# Designing a minibinder for tRNA-specific adenosine deaminase

The target is tRNA-specific adenosine deaminase from the Terrabacteria group.

Target sequence: MHDTFMRAALNEAEKAFIKNEVPVGCVAVKNGKIIARAHNLRETLADPLAHAEIICMKKAAKKLGGWHLHKVALYTTLEPCLMCAGAIIHARIKEVYFGAKDQKSGSSKILIKNKVKTKKGILQKECGEIIKTFFKNLRRGARAAYSARLESVSASNGTVGSNPTLSE

Starting binder: DSELYAVELRRSKQFFNVLVDMKAALNENPSEELQRLYDFMTKGYEDFAEYVEELEEELLEEEAEEEEEQQ

Predicted starting complex, target first:
């Protein structure tokens, strides 16, 4: 099911978000099974090629023991850029699904011209919103309202135990 | 099972939304104390997200096996 796989890619995008990476996530699917997951790590790895799609394809190839990914479908939260589109074609991937359109750098047309089955708009709202929120947050930084520093001991009043993931 | 996965996934999304709000607060008013809490919580989130991935993989494996048996 397309929504299930795109939601897994979105979960990867969320991991990128909390690392202060552009929140793009990707999964590789073969025979209804996710065989690789990745998210953007450009800043973390200091690597301009460390896009979610590139990392995901590398992991899939390693798991399958070969560079041919012709039986793999790729789900990515943002329209692939030119670099990733070229890599997808070179890897012989036949199916690409993406969430949000990338008006600036998107290159899905080259996938279509090269006979890659391409479908957009899967979980489009959520995939687009995580990107928008990320860049909005970057622009909010360094605001002059330092009053939150004043007696910010309210964080030390912590409501420990109300969230099961925080009950440690 | 699919019910457990659905519940845990919802909890993971709620946890993420809290982190988004904390990140926005840090960007507006940096605080060493809030940053340490954020860092602590992101480690917990990553562990929980990995657990949810394991549940998802089990569910997808079961669905693939059922399709093979019926087809």
């Amino acid at each position: 099911m397309h929504d299930t796989f795109m939601r897994a890619a979105l979960n990867e995008a969320e991991k990128a978000f909390i690392k202060n990476e552009v929140p793009v996530g990707c999964v590789a699917v073969k025979n209804g099974k996710i065989i690789a997951r990745a998210h953007n790590l450009r800043e973390t790895l200091a690597d301009p090629l460390a896009h979610a799609e590139i990392i995901c394809m590398k992991k899939a190839a390693k798991k399958l023991g070969g560079w041919h990914l012709h039986k793999v479908a790729l789900y990515t939260t943002l329209e692939p850029c030119l670099m990733c589109a070229g890599a997808i074609i070179h890897a012989r991937i036949k199916e690409v699904y993406f969430g949000a359109k990338d008006q600036k750098s998107g290159s899905s047309k080259i996938l279509i011209k090269n006979k890659v089955k391409t479908k957009k708009g899967i979980l489009q709202k959520e995939c687009g919103e995580i990107i928008k929120t990320f860049f909005k947050n970057l622009r909010r930084g360094a605001r002059a309202a330092y009053s939150a520093r004043l007696e910010s001991v309210s964080a030390s009043n912590g409501t420990v135990g109300s969230n099961p993931t925080l009950s440690e | 099972d699919s019910e457990l996965y659905a519940v845990e996934l919802r909890r993971s999304k709620q946890f993420f939304n809290v982190l988004v709000d904390m990140k926005a607060a840090l960007n507006e008013n940096p605080s060493e104390e809030l940053q340490r809490l954020y860092d602590f919580m992101t480690k917990g989130y990553e562990d929980f997200a990995e657990y949810v991935e394991e549940l998802e993989e089990e569910l997808l494996e079961e669905e693939a096996e059922e399709e093979e048996e019926q087809q």

No binder here has been made or tested; structures and binding effects alike are computed predictions.

## Step 1: F16K

With F16K, predicted binding drops. The substitution exchanges an aromatic ring in the binder's first helix for a flexible, charged chain. Neither design can be placed reliably on the target, so contacts cannot explain the result. The starting design remains the template, the best design so far.

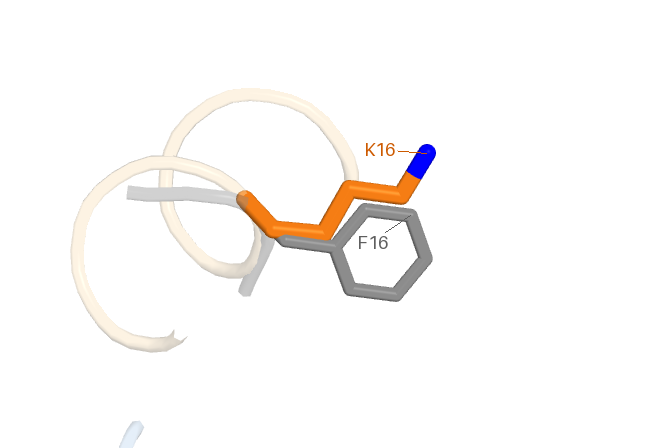
F16K, with the old binder laid onto the new pose: old side chains are gray, new ones orange and target residues blue, though none is close enough to draw here. Throughout, dashed lines are the polar contacts of just the one model drawn; the text counts only contacts that most of the models share.

## Step 2: L9M + E56K + L60S

If L9M + E56K + L60S is introduced, the binder is expected to bind worse. Its first helix gains a methionine, while its second undergoes a charge reversal and loses a leucine. The binding geometry is still uncertain, leaving no contacts to interpret, and the template stands.

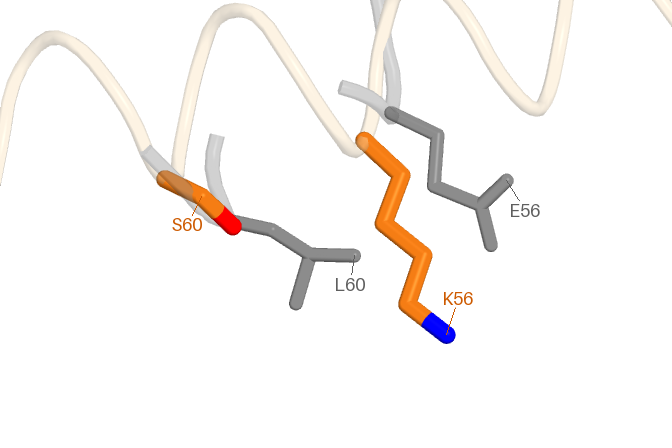
L60S and E56K, with the old binder laid onto the new pose and no target residue near enough to show.

## Step 3: A24G

Calculations indicate that A24G favors complex formation. The binder now adopts a credible pose, with Gly24 of its first helix grazing target Asn137 and Arg140. Removing the methyl group may let the helix approach more closely, although there is no reliable earlier pose for comparison. This variant becomes the template.

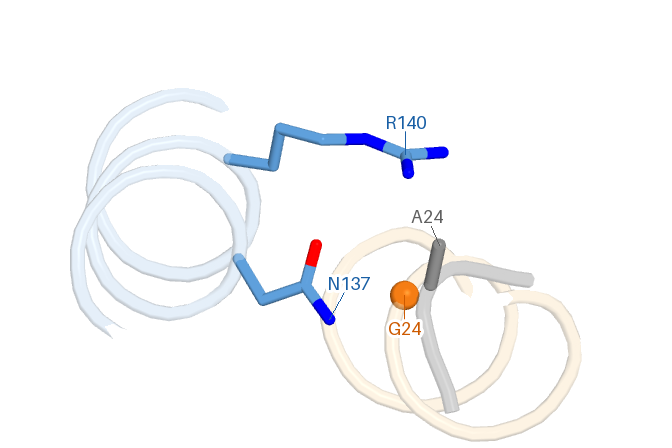
A24G beside target Asn137 and Arg140.

## Step 4: L9Q + N27M

The affinity of L9Q + N27M is estimated to exceed the template's. Binder Gln9 rests against target Arg7, as leucine did, and its amide adds a hydrogen bond to target Asn11. Binder Met27 gives up asparagine's hydrogen bond to the backbone of target Asn137 and lies against target Leu138 and Gly141, a surface suited to a nonpolar chain.

Elsewhere, binder Val20 loses a backbone hydrogen bond to target Asn137, and binder Lys13 no longer sits near the like charge of target Arg7. Either substitution could account for the gain, and both are carried forward.

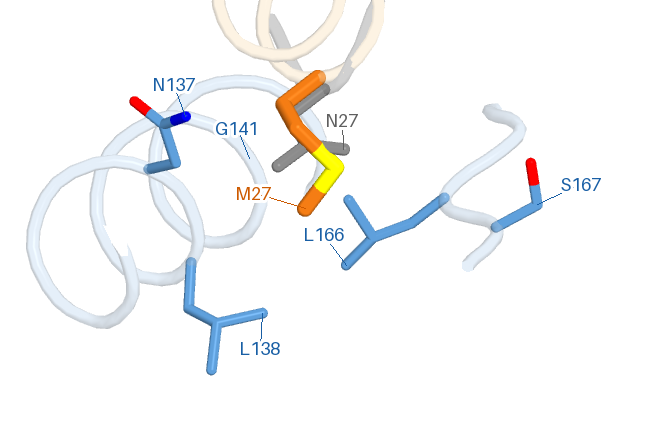
N27M among target Asn137, Leu138, Gly141, Leu166 and Ser167.

## Step 5: E61V + A64L

By the model's reckoning, E61V + A64L is a weaker binder than the template. In the binder's second helix, Val61 forfeits glutamate's salt bridge to target Lys33, while Leu64 reaches target Gly32, where alanine had no lasting contact. The new packing may not repay the lost charge pairing. Neither substitution is kept.

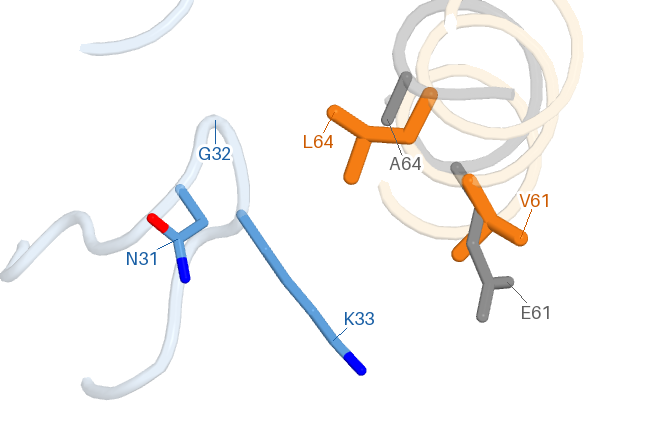
A64L and E61V near target Asn31, Gly32 and Lys33.

## Step 6: S12L + L26V + N29K

S12L + L26V + N29K yields a tighter binder in the model. Binder Leu12 now brushes target Asn11, whereas position 26 in the first helix and position 29 in the loop have no persistent target contact before or after. So little change at the interface does not explain the gain. All three substitutions enter the template.

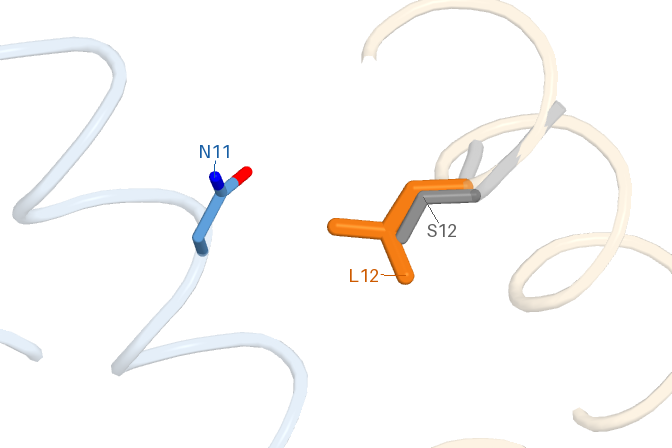
S12L beside target Asn11.

## Step 7: E53D

With E53D, modelled binding falls. Like glutamate, binder Asp53 forms salt bridges with target Lys15 and Arg37, leans on Arg37 and lies near the like charge of target Glu12. The contacts do not distinguish the two, though aspartate's poorer helix propensity may matter here in the second helix. The template is unchanged.

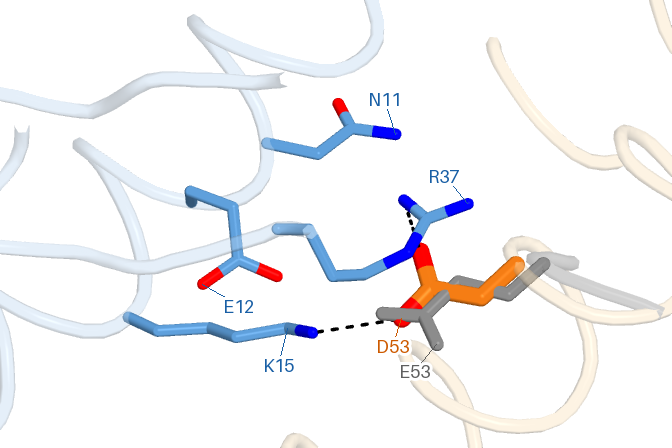
E53D among target Asn11, Glu12, Lys15 and Arg37.

## Step 8: E28A + E56Q

If E28A + E56Q is made, the binder is predicted to bind about equally well. Binder Ala28 replaces a salt bridge to target Arg140 with simple packing. Binder Gln56 trades a salt bridge to target Arg37 for a hydrogen bond to the backbone of target Thr4. Both charge pairs seem replaceable, unless opposing effects cancel. The template stays.

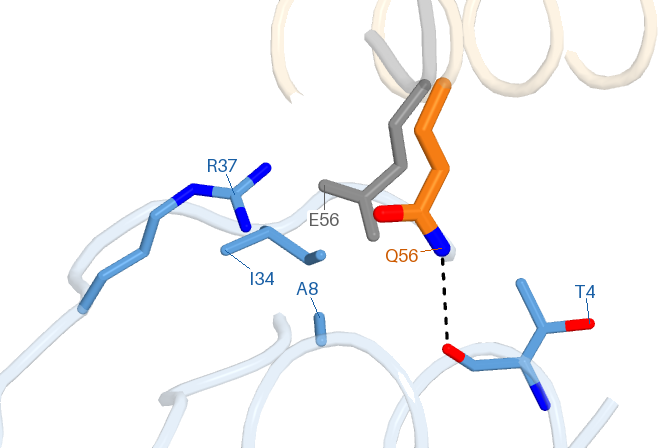
E56Q with target Thr4, Ala8, Ile34 and Arg37.

## Step 9: F16A + L19I + E57G

Calculations indicate that F16A + L19I + E57G strongly disfavors complex formation. The variant has no dependable pose. In the template, binder Phe16 nestles among target Glu14, Phe17, Ile18 and Ile130, binder Leu19 meets target Ile18, and binder Glu57 pairs with target Arg37. Losing the ring plausibly empties a largely hydrophobic site, but the branched isoleucine and helix-weakening glycine may also contribute. All three are discarded.

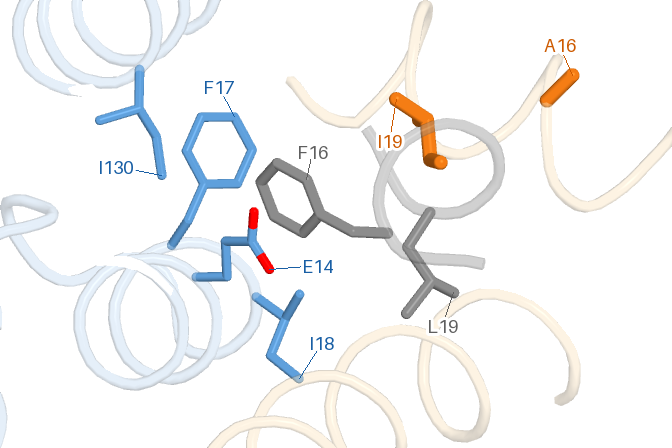
F16A and L19I, laid onto the template's pose, with target Glu14, Phe17, Ile18 and Ile130.

## Step 10: E28A + F40A

The estimated affinity of E28A + F40A is close to the template's. Binder Ala28 again touches target Arg140 without a salt bridge, and position 40 in the second helix makes no stable target contact with either side chain. This second neutral result suggests that the charge on binder Glu28 is dispensable. The template is retained.

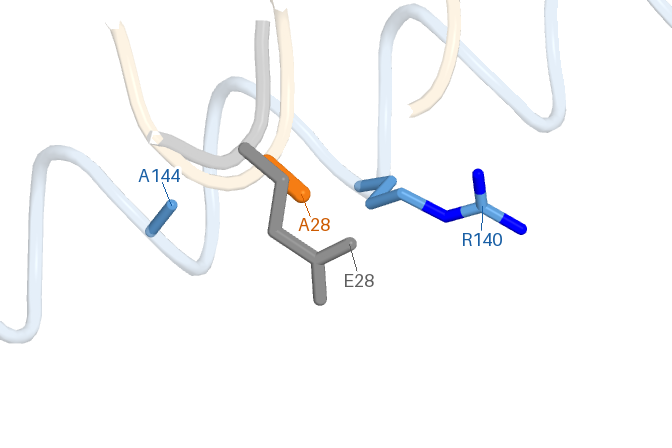
E28A near target Arg140 and Ala144.

## Step 11: Q9Y + Y38I

By the model's reckoning, Q9Y + Y38I binds far more weakly than the template. Its placement on the target becomes uncertain. Binder Gln9 had engaged target Arg7 and Asn11, while binder Tyr38 had rested on target Ile18 and hydrogen-bonded to its backbone. Isoleucine has no hydroxyl for that bond, and tyrosine may be too bulky at position 9. The effects cannot be separated, and neither substitution is kept.

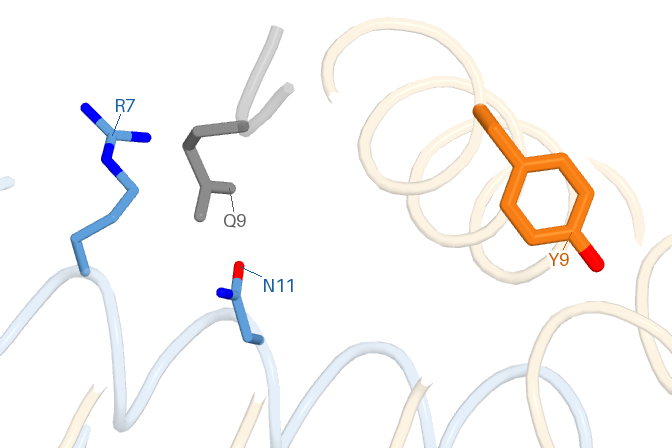
Q9Y, laid onto the template's pose, with target Arg7 and Asn11.

## Step 12: E46L + E56Q + E57D

E46L + E56Q + E57D gives a binder predicted to be tighter. Binder Glu46 touched only target Ile18; leucine also reaches target Lys15 and Lys19, whose long hydrocarbon stems can accommodate a nonpolar partner. Binder Gln56 exchanges its salt bridge for hydrogen bonds to target Arg37 and the Thr4 backbone, while binder Asp57 preserves the charge pairing with Arg37. The broader packing may help, but no substitution is isolated. All three join the template.

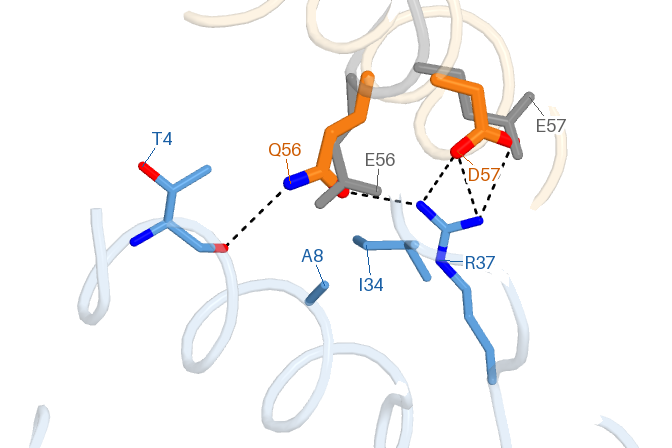
E56Q and E57D with target Thr4, Ala8, Ile34 and Arg37.

## Step 13: P30G

With P30G, computed binding holds roughly steady. Neither proline nor glycine at this binder loop position keeps a contact with the target, and the added flexibility appears to matter little. The template keeps Pro30.

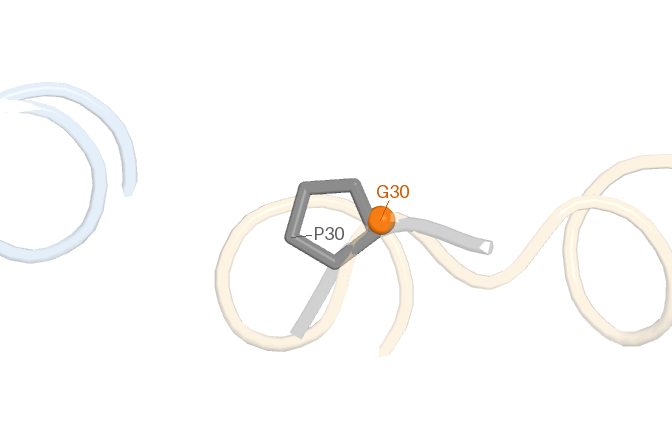
P30G, with no target residue close enough to draw.

## Step 14: T42A + E53A

If T42A + E53A is made, the binder is expected to bind better. Binder Ala42 only skims target Ile18, against which threonine packed. Binder Ala53 still lies against target Arg37 and gains a backbone hydrogen bond to it. The salt bridge from position 53 to target Lys15 disappears, but binder Glu50 takes it over, and the repulsion from target Glu12 is gone.

Alanine also favors helices, which would fit the opposite result with aspartate in step 7, although T42A may share the credit. The pair is carried into the template.

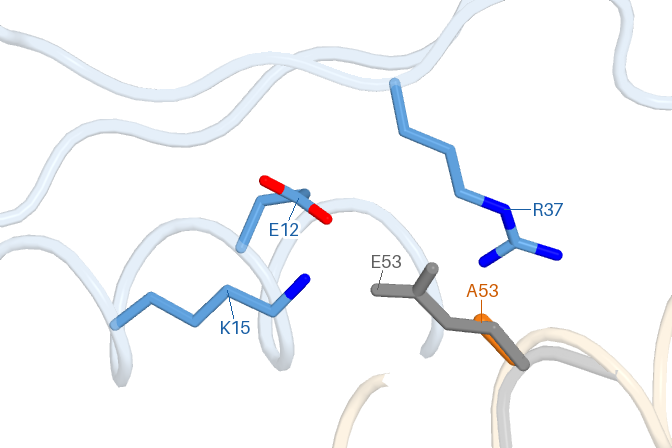
E53A with target Glu12, Lys15 and Arg37.

## Step 15: V20T + L60V

Calculations indicate that V20T + L60V disfavors complex formation. Binder Thr20 keeps valine's contact with target Phe17 but brings a hydroxyl to a nonpolar surface. The shorter binder Val60 retains target Phe5 and loses Ile34. New packing of binder Glu28 against target Arg140, and of binder Gln56 against target Ala8, apparently does not compensate. The template stands.

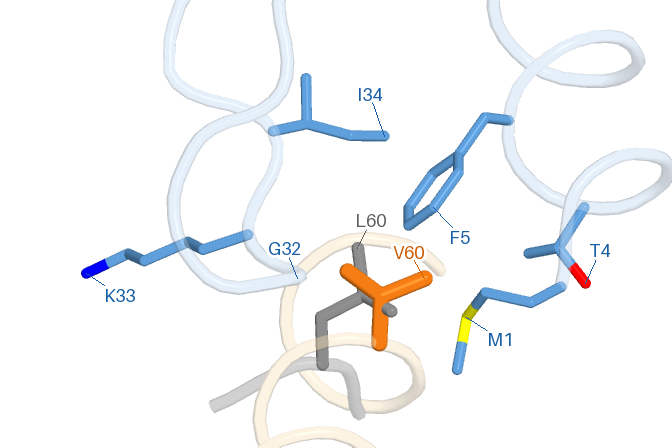
L60V near target Phe5 and Ile34 and their neighbors.

## Step 16: Q9R + K13R + F16Y

The affinity of Q9R + K13R + F16Y is estimated to be below the template's. Binder Arg9 loses glutamine's contacts with target Arg7 and Asn11, perhaps through repulsion by Arg7. Binder Arg13 keeps lysine's salt bridge to target Glu14 but not to Glu126. Binder Tyr16 holds target Glu14, Phe17 and Ile18 but loses Ile130.

Binder Ala49 gains contact with target Lys15, while binder Tyr45 loses its hydrogen bond to target Glu14. No single cause can be assigned, and the template is unchanged.

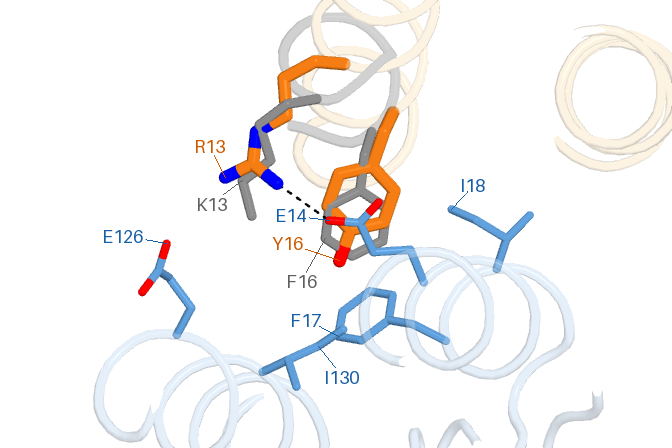
F16Y and K13R with target Glu14, Phe17, Ile18, Glu126 and Ile130.

## Step 17: K13Q + P30G

By the model's reckoning, K13Q + P30G binds about as well as the template. Binder Gln13 replaces salt bridges to target Glu14 and Glu126 with a hydrogen bond to Glu14. Binder Gly30 remains out of contact, and binder Met27 slips off target Leu138. Since P30G alone is neutral, a positive charge at position 13 seems unnecessary. The template stays.

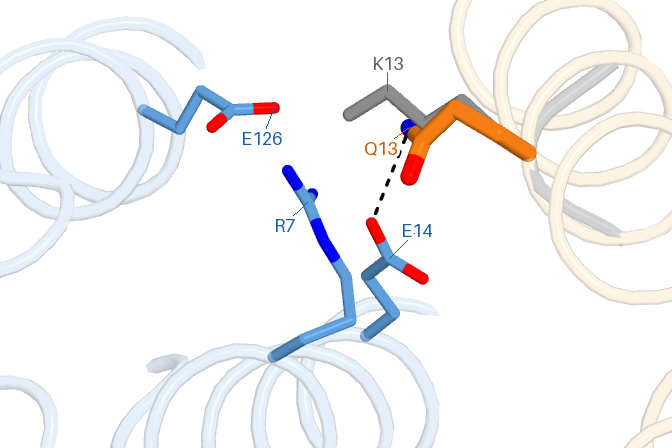
K13Q with target Arg7, Glu14 and Glu126.

## Step 18: V20I + L46M

V20I + L46M yields a looser binder in the model. Binder Ile20 meets target Phe17 as valine did. Binder Met46 touches target Ile18 as well as Lys15 and Lys19, the partners of leucine in the current template. The local contacts do not explain the decline, though binder Glu61 loses its distant salt bridge to target Lys33. Neither substitution is adopted.

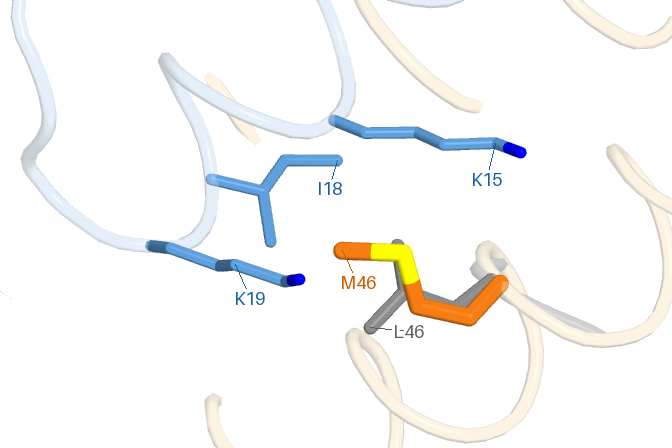
L46M with target Lys15, Ile18 and Lys19.

## The resulting design

The best design is the template from step 14, predicted to bind far better than the start and with a confidently modelled interface. It carries L9Q + S12L + A24G + L26V + N27M + N29K + T42A + E46L + E53A + E56Q + E57D.

Final binder: DSELYAVEQRRLKQFFNVLVDMKGAVMEKPSEELQRLYDFMAKGYLDFAEYVAELQDELLEEEAEEEEEQQ

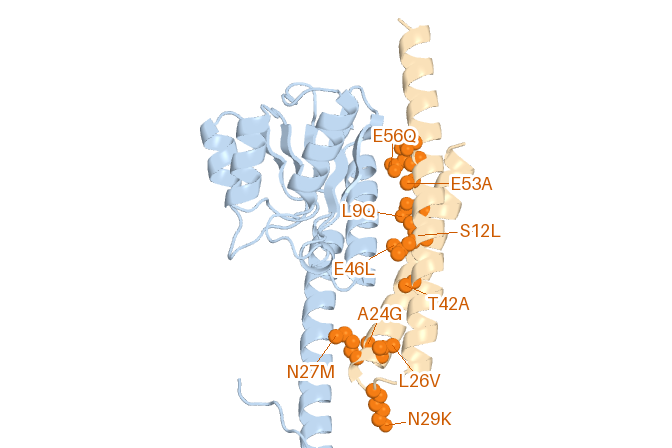
The final complex, with the target pale blue, the binder pale orange and side chains that differ from the start as orange spheres.

## What this target wants from a binder

The predictions favor nonpolar cover for target Phe17, Ile18 and Ile130. Binder Phe16 spans this patch, supported by Leu19, Val20 and Lys23, while binder Tyr38 and Tyr45 hydrogen-bond to the target's Ile18 backbone and Glu14, respectively. Further packing comes from binder Met27 at target Leu138 and Gly141, binder Leu46 at target Lys15 and Lys19, and binder Leu60 at target Phe5 and Ile34.

Small residues are favored at binder positions 24 (glycine) and 53 (alanine), and neutral amides suit positions 9 and 56. Acidic binder residues at 50, 57 and 61 pair with target Lys15, Arg37 and Lys33, respectively, whereas the charges at binder positions 13 and 28 appear optional.

The predictions argue against lysine at binder position 16 and aspartate at 53. With less certainty, because the substitutions come in groups, they also discourage shrinking binder Phe16 or Leu60, placing tyrosine or arginine at 9, replacing Val20 or Tyr38, and removing the charge at 61.